# Side-chain substitutions in a nanobody against a YbjN domain-containing protein

A surface crowded with carboxylates is hard to bind, because each one gives up water when covered and needs a polar partner in return. This site, on a YbjN domain-containing protein from Bacteroidales, sets such groups beside hydrophobic side chains, so a binder must accommodate both. All structures, and every gain, loss or tie described here, are computed estimates rather than measurements.

Target sequence: MIFKGINQSTLRDLLDEAGIATKKDDDGDLMTVLSADDDFPYDMIAWFMVEDNWLTIITRSFDFKVKDPYTVANEYNRTHRAVSCIAEDDAVFFKLGFLLDEEVSTQYVIENCLRFGVGCSWHSFADIWKAQNS

Starting nanobody (VHH): QVQLVQSGGGLVQAGGSLRLSCAASVRLSRRTILGWYRQAPGKQRELVADITSTGAAYYADSGKGRFTISRDNAKNTVYLQMNRLKPEDTAVYYCHARRKFSTSPFAWGQGTQVTVSS

A model of the two together, with the target as the first chain:
Amino acid sequence: MIFKGINQSTLRDLLDEAGIATKKDDDGDLMTVLSADDDFPYDMIAWFMVEDNWLTIITRSFDFKVKDPYTVANEYNRTHRAVSCIAEDDAVFFKLGFLLDEEVSTQYVIENCLRFGVGCSWHSFADIWKAQNS
Amino acid sequence: QVQLVQSGGGLVQAGGSLRLSCAASVRLSRRTILGWYRQAPGKQRELVADITSTGAAYYADSGKGRFTISRDNAKNTVYLQMNRLKPEDTAVYYCHARRKFSTSPFAWGQGTQVTVSS
């Protein structure tokens, strides 16, 4: 299916089709939590936000402290194309942005924006944690 | 870029009330959290209250039950109603704005002195 422009209703439908269960947060944005496991021992929150046909995905793990976070973020950004790593205090978080103001396939958004954004962020947190604790 | 302009404050006797206001220079995203910090002489800046764009409020223990935060999104303005003021509430009060996914504010107000005399 091809669509043009993205809003909250369209985003909710695409997240459902992607198999990503979400709820609304206090600001009305869709969010999900990936629970800690053996690969990464902290929860990750993902927000899926739309505004002005921009899809923005923010992923954050509030309890995971990162050593030298500004160095970690800079090295991450040198080696990754789509996901930006942002250092703040003793932590990092990830951001993706997609301008969807022209015709685009639903399958592209599901696979390359939604599933990729969540999966890459989780693996990136896991990789940083393993490097820091090895 | 974003400017937060405060008004209100001043000298009041213990038991009195004050209302602080803080207006943003531009329209704020609905993902912006507005709030208030205070700094007493010789102390670190501490959170007093903050509020989401939908009105969900958090209060630090020091003002809980006495302070009420509110916000008018159409005016890009946050308010702090402070009742039953105590001398311990004497401080410079700073409004702030942050994004919900961030722990650091992106803007601060200029500060306003609140002095509570016994």

Numbering runs sequentially along each chain, without an antibody scheme, and substitutions always refer to the binder. At the start, binder R30 and R31 in CDR1, T54 in CDR2 and K100 in CDR3 meet the target's acidic stretch from D25 to D29. Binder F101 rests on target W47, I58 and F93, while binder residues 102 to 104 lie beside target E88 and D89.

## R31→P + K100→H + F101→Y

With R31→P in CDR1 and K100→H and F101→Y in CDR3, computed binding goes down. No reliable pose emerges, so the new contacts are unknown. Originally, R31 forms salt bridges with target D29 and E51, and K100 with target D25, D27 and D29. Proline and a mostly neutral histidine cannot replace those charges, and tyrosine brings a hydroxyl to a hydrophobic patch, but the three effects cannot be separated.

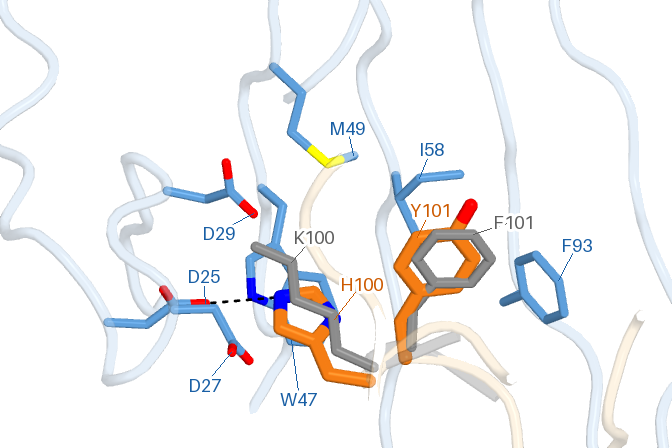
F101→Y and K100→H near target D25, D27, D29, W47, I58 and F93, with old side chains gray, new ones orange and target residues blue. Dashes in these pictures mark polar contacts in a single prediction; some don't hold up in repeat predictions, and the text doesn't count them.

## R31→N

R31→N alone is disfavored by the calculation, again without a dependable pose. Besides its salt bridges, the arginine lies against target M49 and hydrogen-bonds to the backbone of target V50. Asparagine is shorter and uncharged, and probably cannot span these partners. The starting design stays.

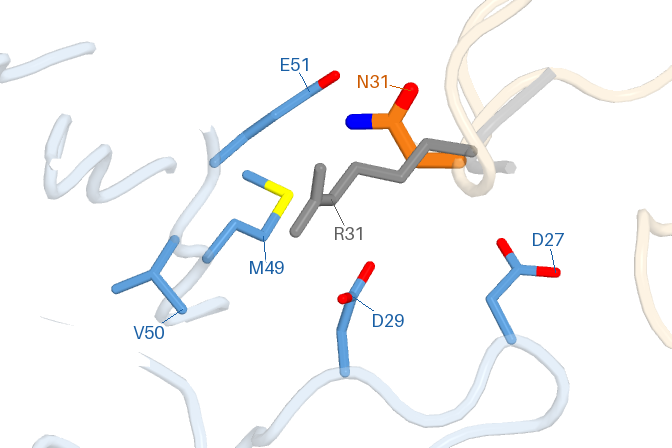
R31→N with target D27, D29, M49, V50 and E51.

## A56→T

For A56→T in CDR2, computed binding goes up. Alanine only grazes target D26, whereas threonine hydrogen-bonds to it. Binder T52 also gains a bond to D26, T54 moves its bond from that residue's backbone to its side chain, and R30 adds a salt bridge with target D27. Surrounding the carboxylate with hydroxyls plausibly replaces the water it loses. This becomes the best design so far.

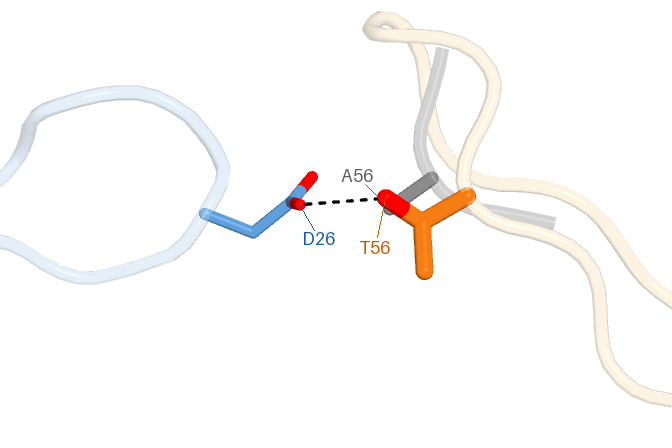
A56→T beside target D26.

## S102→G

S102→G in CDR3 sends computed binding sharply down. The serine hydrogen-bonds to target E88, while glycine makes only glancing contact with E88 and target R60. Farther off, binder R30 loses its salt bridge with target D27. The missing hydroxyl and a more flexible loop could both contribute, and S102 is retained.

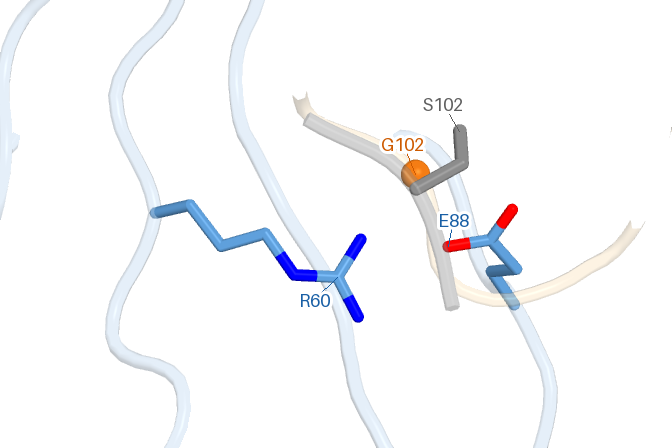
S102→G with target R60 and E88.

## F101→L

F101→L is strongly disfavored by the calculation, and the complex cannot be placed with confidence. Phenylalanine covers W47, M49, I58 and F93 on the target's strands, with its backbone hydrogen-bonded to target R60. Leucine is hydrophobic too, so the result suggests that this patch needs the breadth of an aromatic ring.

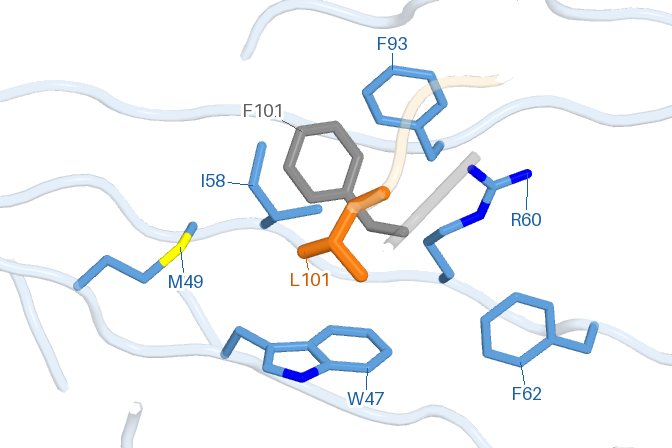
F101→L among target W47, M49, I58, R60, F62 and F93.

## R31→H + F101→E + S104→G

When R31→H, F101→E and S104→G are combined, computed binding goes down. H31 hydrogen-bonds to target D29 but forms no salt bridges. E101 brings a charge against target I58 and F93 and leaves W47 and M49, while G104 gives up the serine's bond to target D89. Binder R27 finds new salt bridges with target E51 and D52, which may cushion these losses. The A56→T design remains the reference.

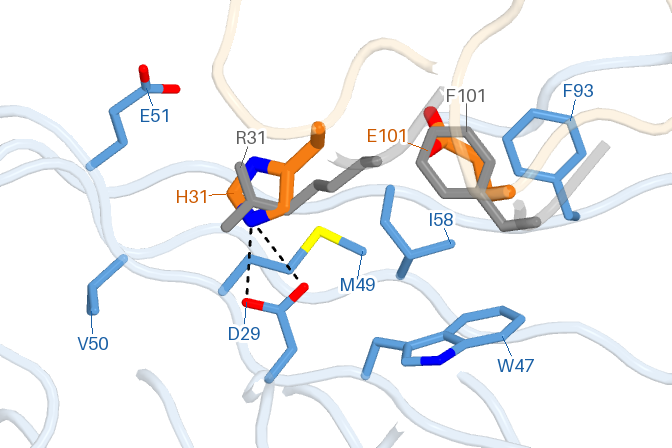
F101→E and R31→H with target D29, W47, M49, E51, I58 and F93.

## R31→Q

After R31→Q, computed binding goes down steeply. Glutamine still lies against target M49 and hydrogen-bonds to target D29, but the salt bridges with D29 and E51 disappear, as does the one between binder R30 and target D27. Together with the asparagine result, this suggests that a neutral amide cannot stand in for arginine's charge and reach.

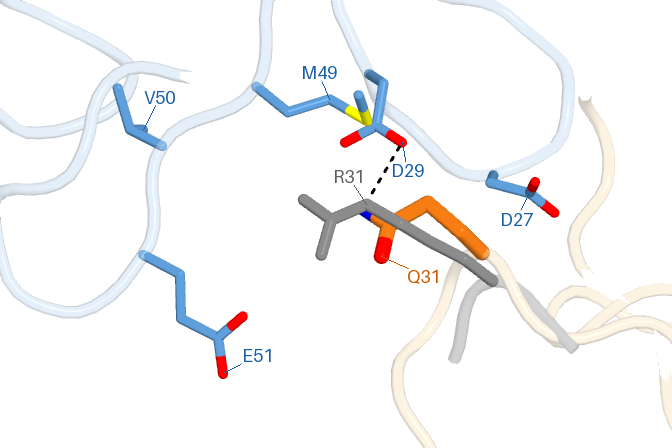
R31→Q near target D27, D29, M49, V50 and E51.

## F101→W

F101→W is favored by the calculation. Tryptophan touches the same target residues as phenylalanine, W47, M49, I58 and F93, and keeps the backbone bond to target R60. Its larger ring probably covers the patch more fully. The gain comes even though binder T103 and S104 lose their hydrogen bonds to target D89. W101 joins T56 in the best design so far.

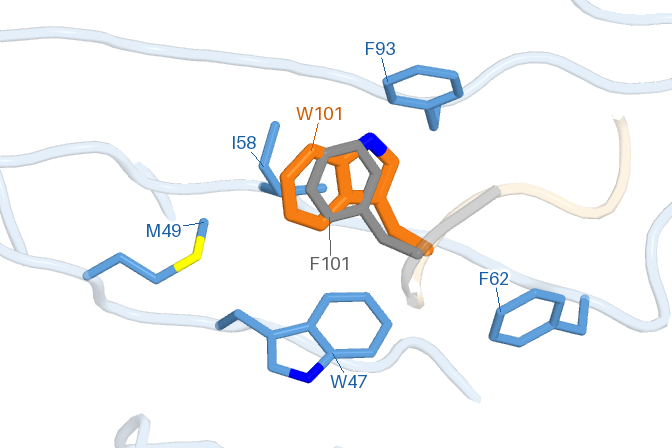
F101→W against target W47, M49, I58, F62 and F93.

## S104→R

With S104→R in CDR3, computed binding is essentially unchanged. Arginine rests against target E88 as serine does, but loses the backbone hydrogen bond to it and forms no salt bridge. A positive charge apparently earns little just by being near acidic residues, and the substitution is not kept.

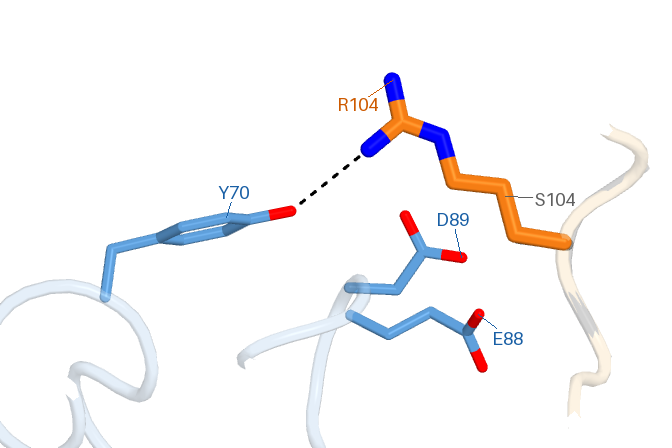
S104→R with target Y70, E88 and D89.

## R31→K + T103→A + S104→H

The combination R31→K + T103→A + S104→H is heavily disfavored by the calculation. Lysine keeps the salt bridge with target D29 but not with E51, perhaps because its single ammonium group spans less than a guanidinium. A103 loses the threonine's contact with target F62, while H104 preserves the serine's contacts with target E88. Positions 31 and 103 are the likelier causes, though neither is isolated.

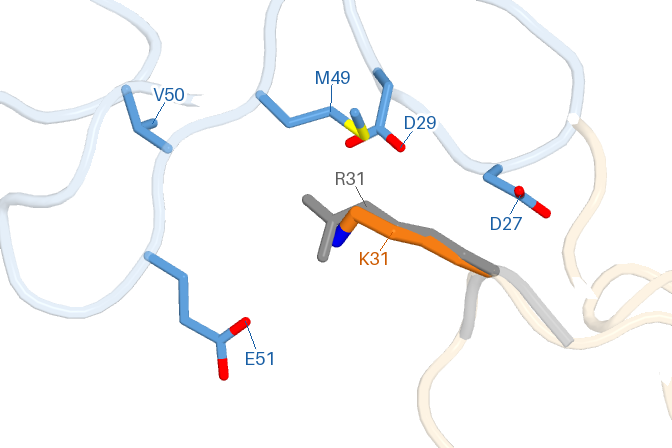
R31→K beside target D27, D29, M49, V50 and E51.

## T54→V + K100→R + S102→R

T54→V + K100→R + S102→R takes computed binding far down. Valine has no hydroxyl for target D26, and binder T52 also loses its bond there. R100 pairs with target D25 and D27 but misses D29, which lysine reaches. R102 replaces a hydrogen bond to target E88 with a salt bridge, yet sits close to the like charge of target R60. Any of these changes may contribute, and none is carried forward.

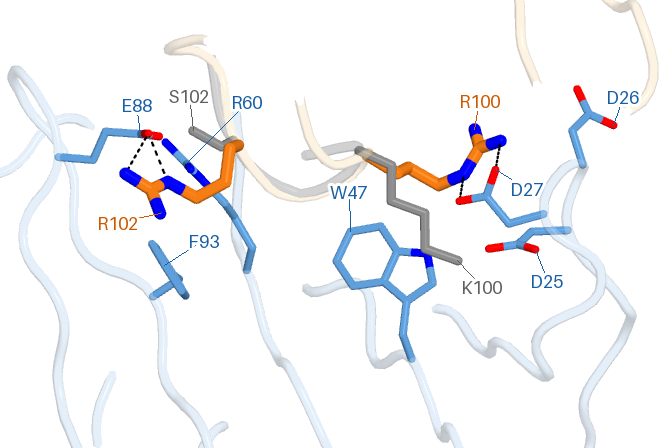
K100→R and S102→R with target D25, D26, D27, W47, R60, E88 and F93.

## W101→F + S102→D + T103→V

For the adjacent substitutions W101→F + S102→D + T103→V, computed binding goes down by a wide margin, and no trustworthy pose remains. Returning to phenylalanine reverses an earlier gain, but that residue supports a pose in previous designs. Aspartate would put a negative charge where serine bonds to target E88, and valine removes the threonine hydroxyl beside it. Both are plausible, unconfirmed causes.

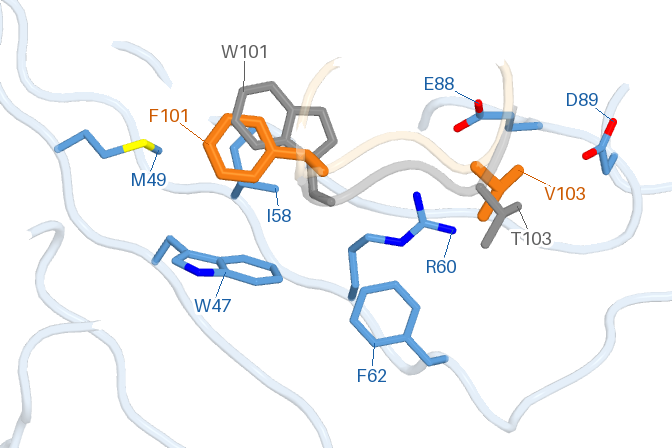
W101→F and T103→V near target W47, M49, I58, R60, F62, E88 and D89.

## R30→S + R31→T + T54→S

R30→S + R31→T + T54→S is strongly disfavored by the calculation. The two CDR1 arginines between them pair with target D27, D29 and E51, whereas the short replacements scarcely reach the target. S54 bonds to the backbone of target D26 instead of its side chain. Binder S53 gains a hydrogen bond to target D27, which appears a poor exchange for the lost charges.

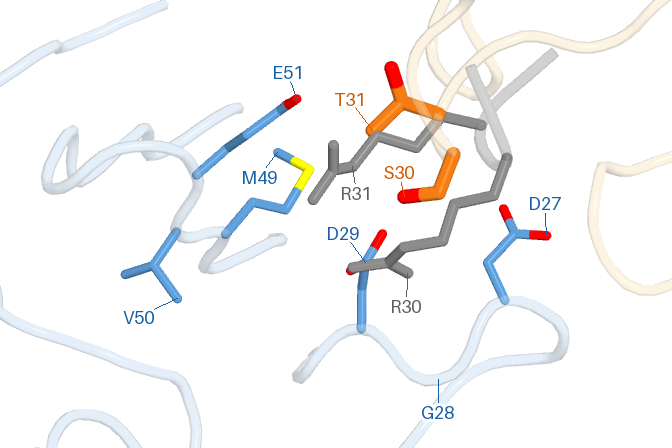
R31→T and R30→S with target D27, G28, D29, M49, V50 and E51.

## R30→F + R31→S + T54→S

With R30→F + R31→S + T54→S, computed binding also goes down markedly. F30 makes no lasting contact, S31 only brushes target D27 and D29, and S54 again turns to the backbone of target D26. Bulk seems no substitute for charge, since a phenyl ring offers little to carboxylates. The design with T56 and W101 still stands.

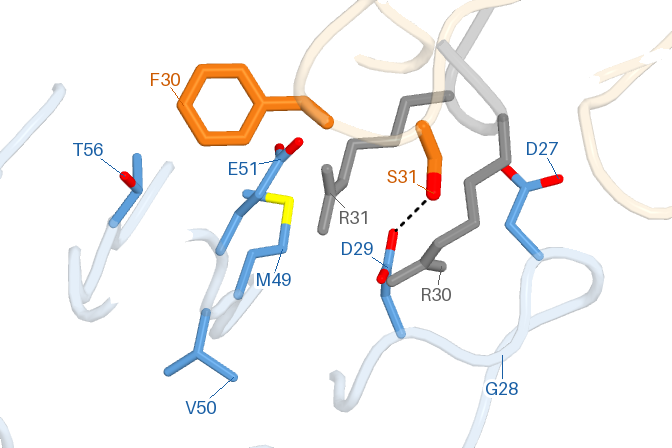
R31→S and R30→F beside the target's D27, D29, M49, E51 and T56.

## R30→K + T56→D + S104→T

R30→K + T56→D + S104→T is disfavored by the calculation. Lysine keeps the salt bridge with target D29 and the bond to the D27 backbone, but loses the D27 salt bridge. D56 sets a negative charge beside target D26, and binder T52 and T54 lose their bonds to that side chain. T104 gains a hydrogen bond to target D89. Repulsion at D26 is a reasonable explanation, although it is not tested alone.

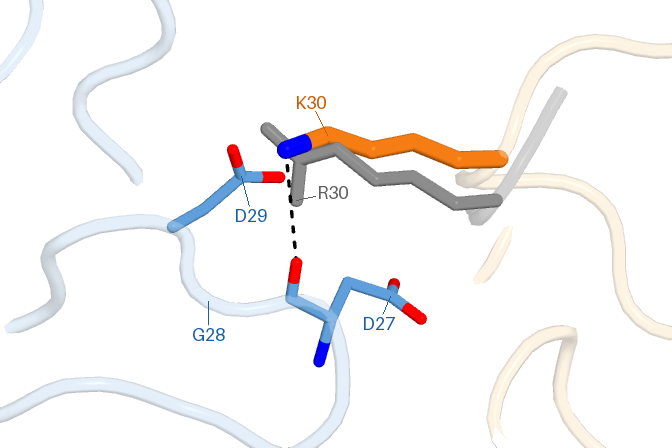
R30→K with target D27, G28 and D29.

## T52→S + R99→E + S104→D

With T52→S in CDR2 and R99→E and S104→D in CDR3, computed binding goes up. S52 keeps the hydrogen bond to target D26 while shedding threonine's packing against it. Position 99 has no persistent target contact before or after. D104 retains the contacts with target E88 and adds a bond to the backbone of target D89, despite lying near E88's like charge. The contacts do not clearly explain the gain, and no one substitution can be credited. All three enter the best design so far.

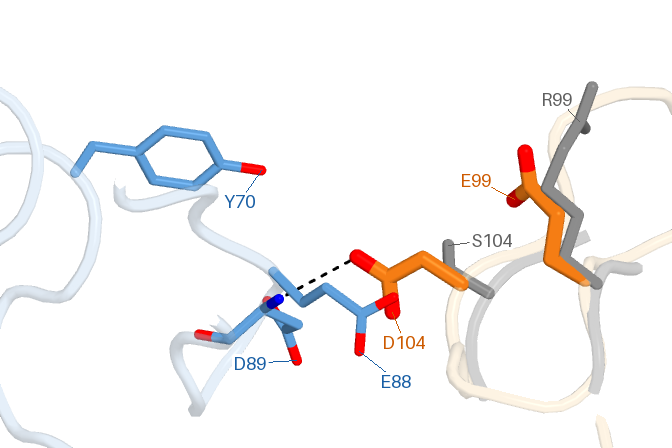
S104→D and R99→E with target Y70, E88 and D89.

## S102→Y

On this background, S102→Y moves computed binding down. Tyrosine lies against target I86, E88 and F93 but forfeits the serine's hydrogen bond to E88. Binder D104 also loses its bond to the backbone of target D89 and ends up near that residue's negative charge. As with glycine, the result suggests that a small, well-placed hydroxyl suits this position, and serine stays.

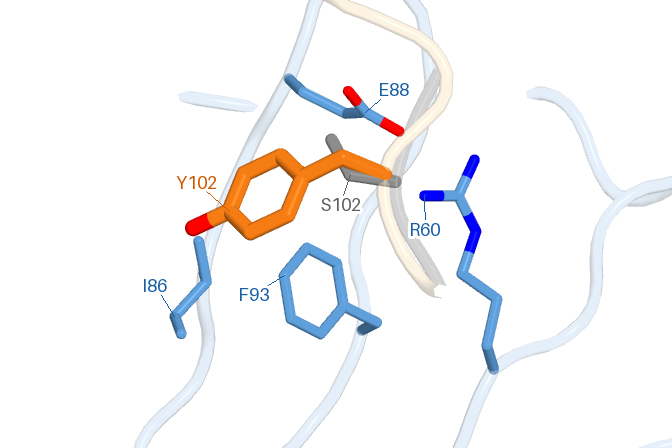
S102→Y among target R60, I86, E88 and F93.

## The resulting design

The best design overall carries T52→S + A56→T + R99→E + F101→W + S104→D. Its predicted binding is far better than that of the start, and its interface is modelled with confidence.

Final sequence: QVQLVQSGGGLVQAGGSLRLSCAASVRLSRRTILGWYRQAPGKQRELVADISSTGTAYYADSGKGRFTISRDNAKNTVYLQMNRLKPEDTAVYYCHAREKWSTDPFAWGQGTQVTVSS

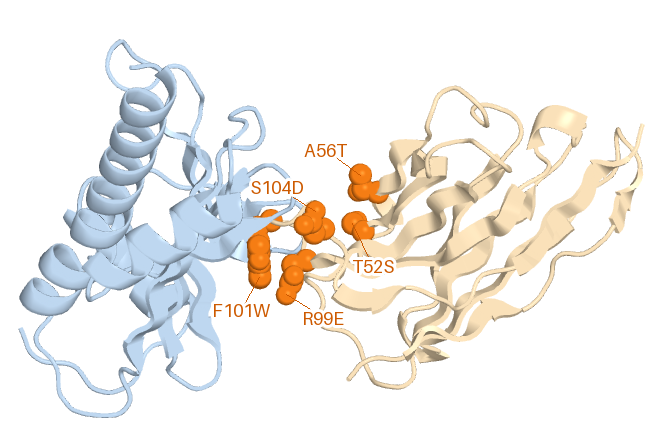
The whole final complex, with the target pale blue, the binder pale orange and side chains that differ from the start as orange spheres.

## What this target wants from a binder

The predictions favor long, positive side chains at binder positions 30, 31 and 100, facing target D25, D27, D29 and E51. The evidence is clearest for R31, while R30 and K100 are changed only in combinations. Target D26 is best served by small hydroxyl residues at binder positions 52, 54 and 56. Position 101 calls for a broad aromatic ring over target W47, M49, I58 and F93, with tryptophan preferred. Serine at 102 and threonine at 103 engage target E88, and the threonine also contacts target F62. Position 104 appears more tolerant.

The predictions argue against neutral replacements for R31, leucine at 101, and either removing or greatly enlarging the side chain at 102. With less certainty, they discourage an acid beside target D26 and swaps between lysine and arginine that lose a salt bridge. Positive charge appears useful where it reaches a specific carboxylate, and not simply because the target is acidic.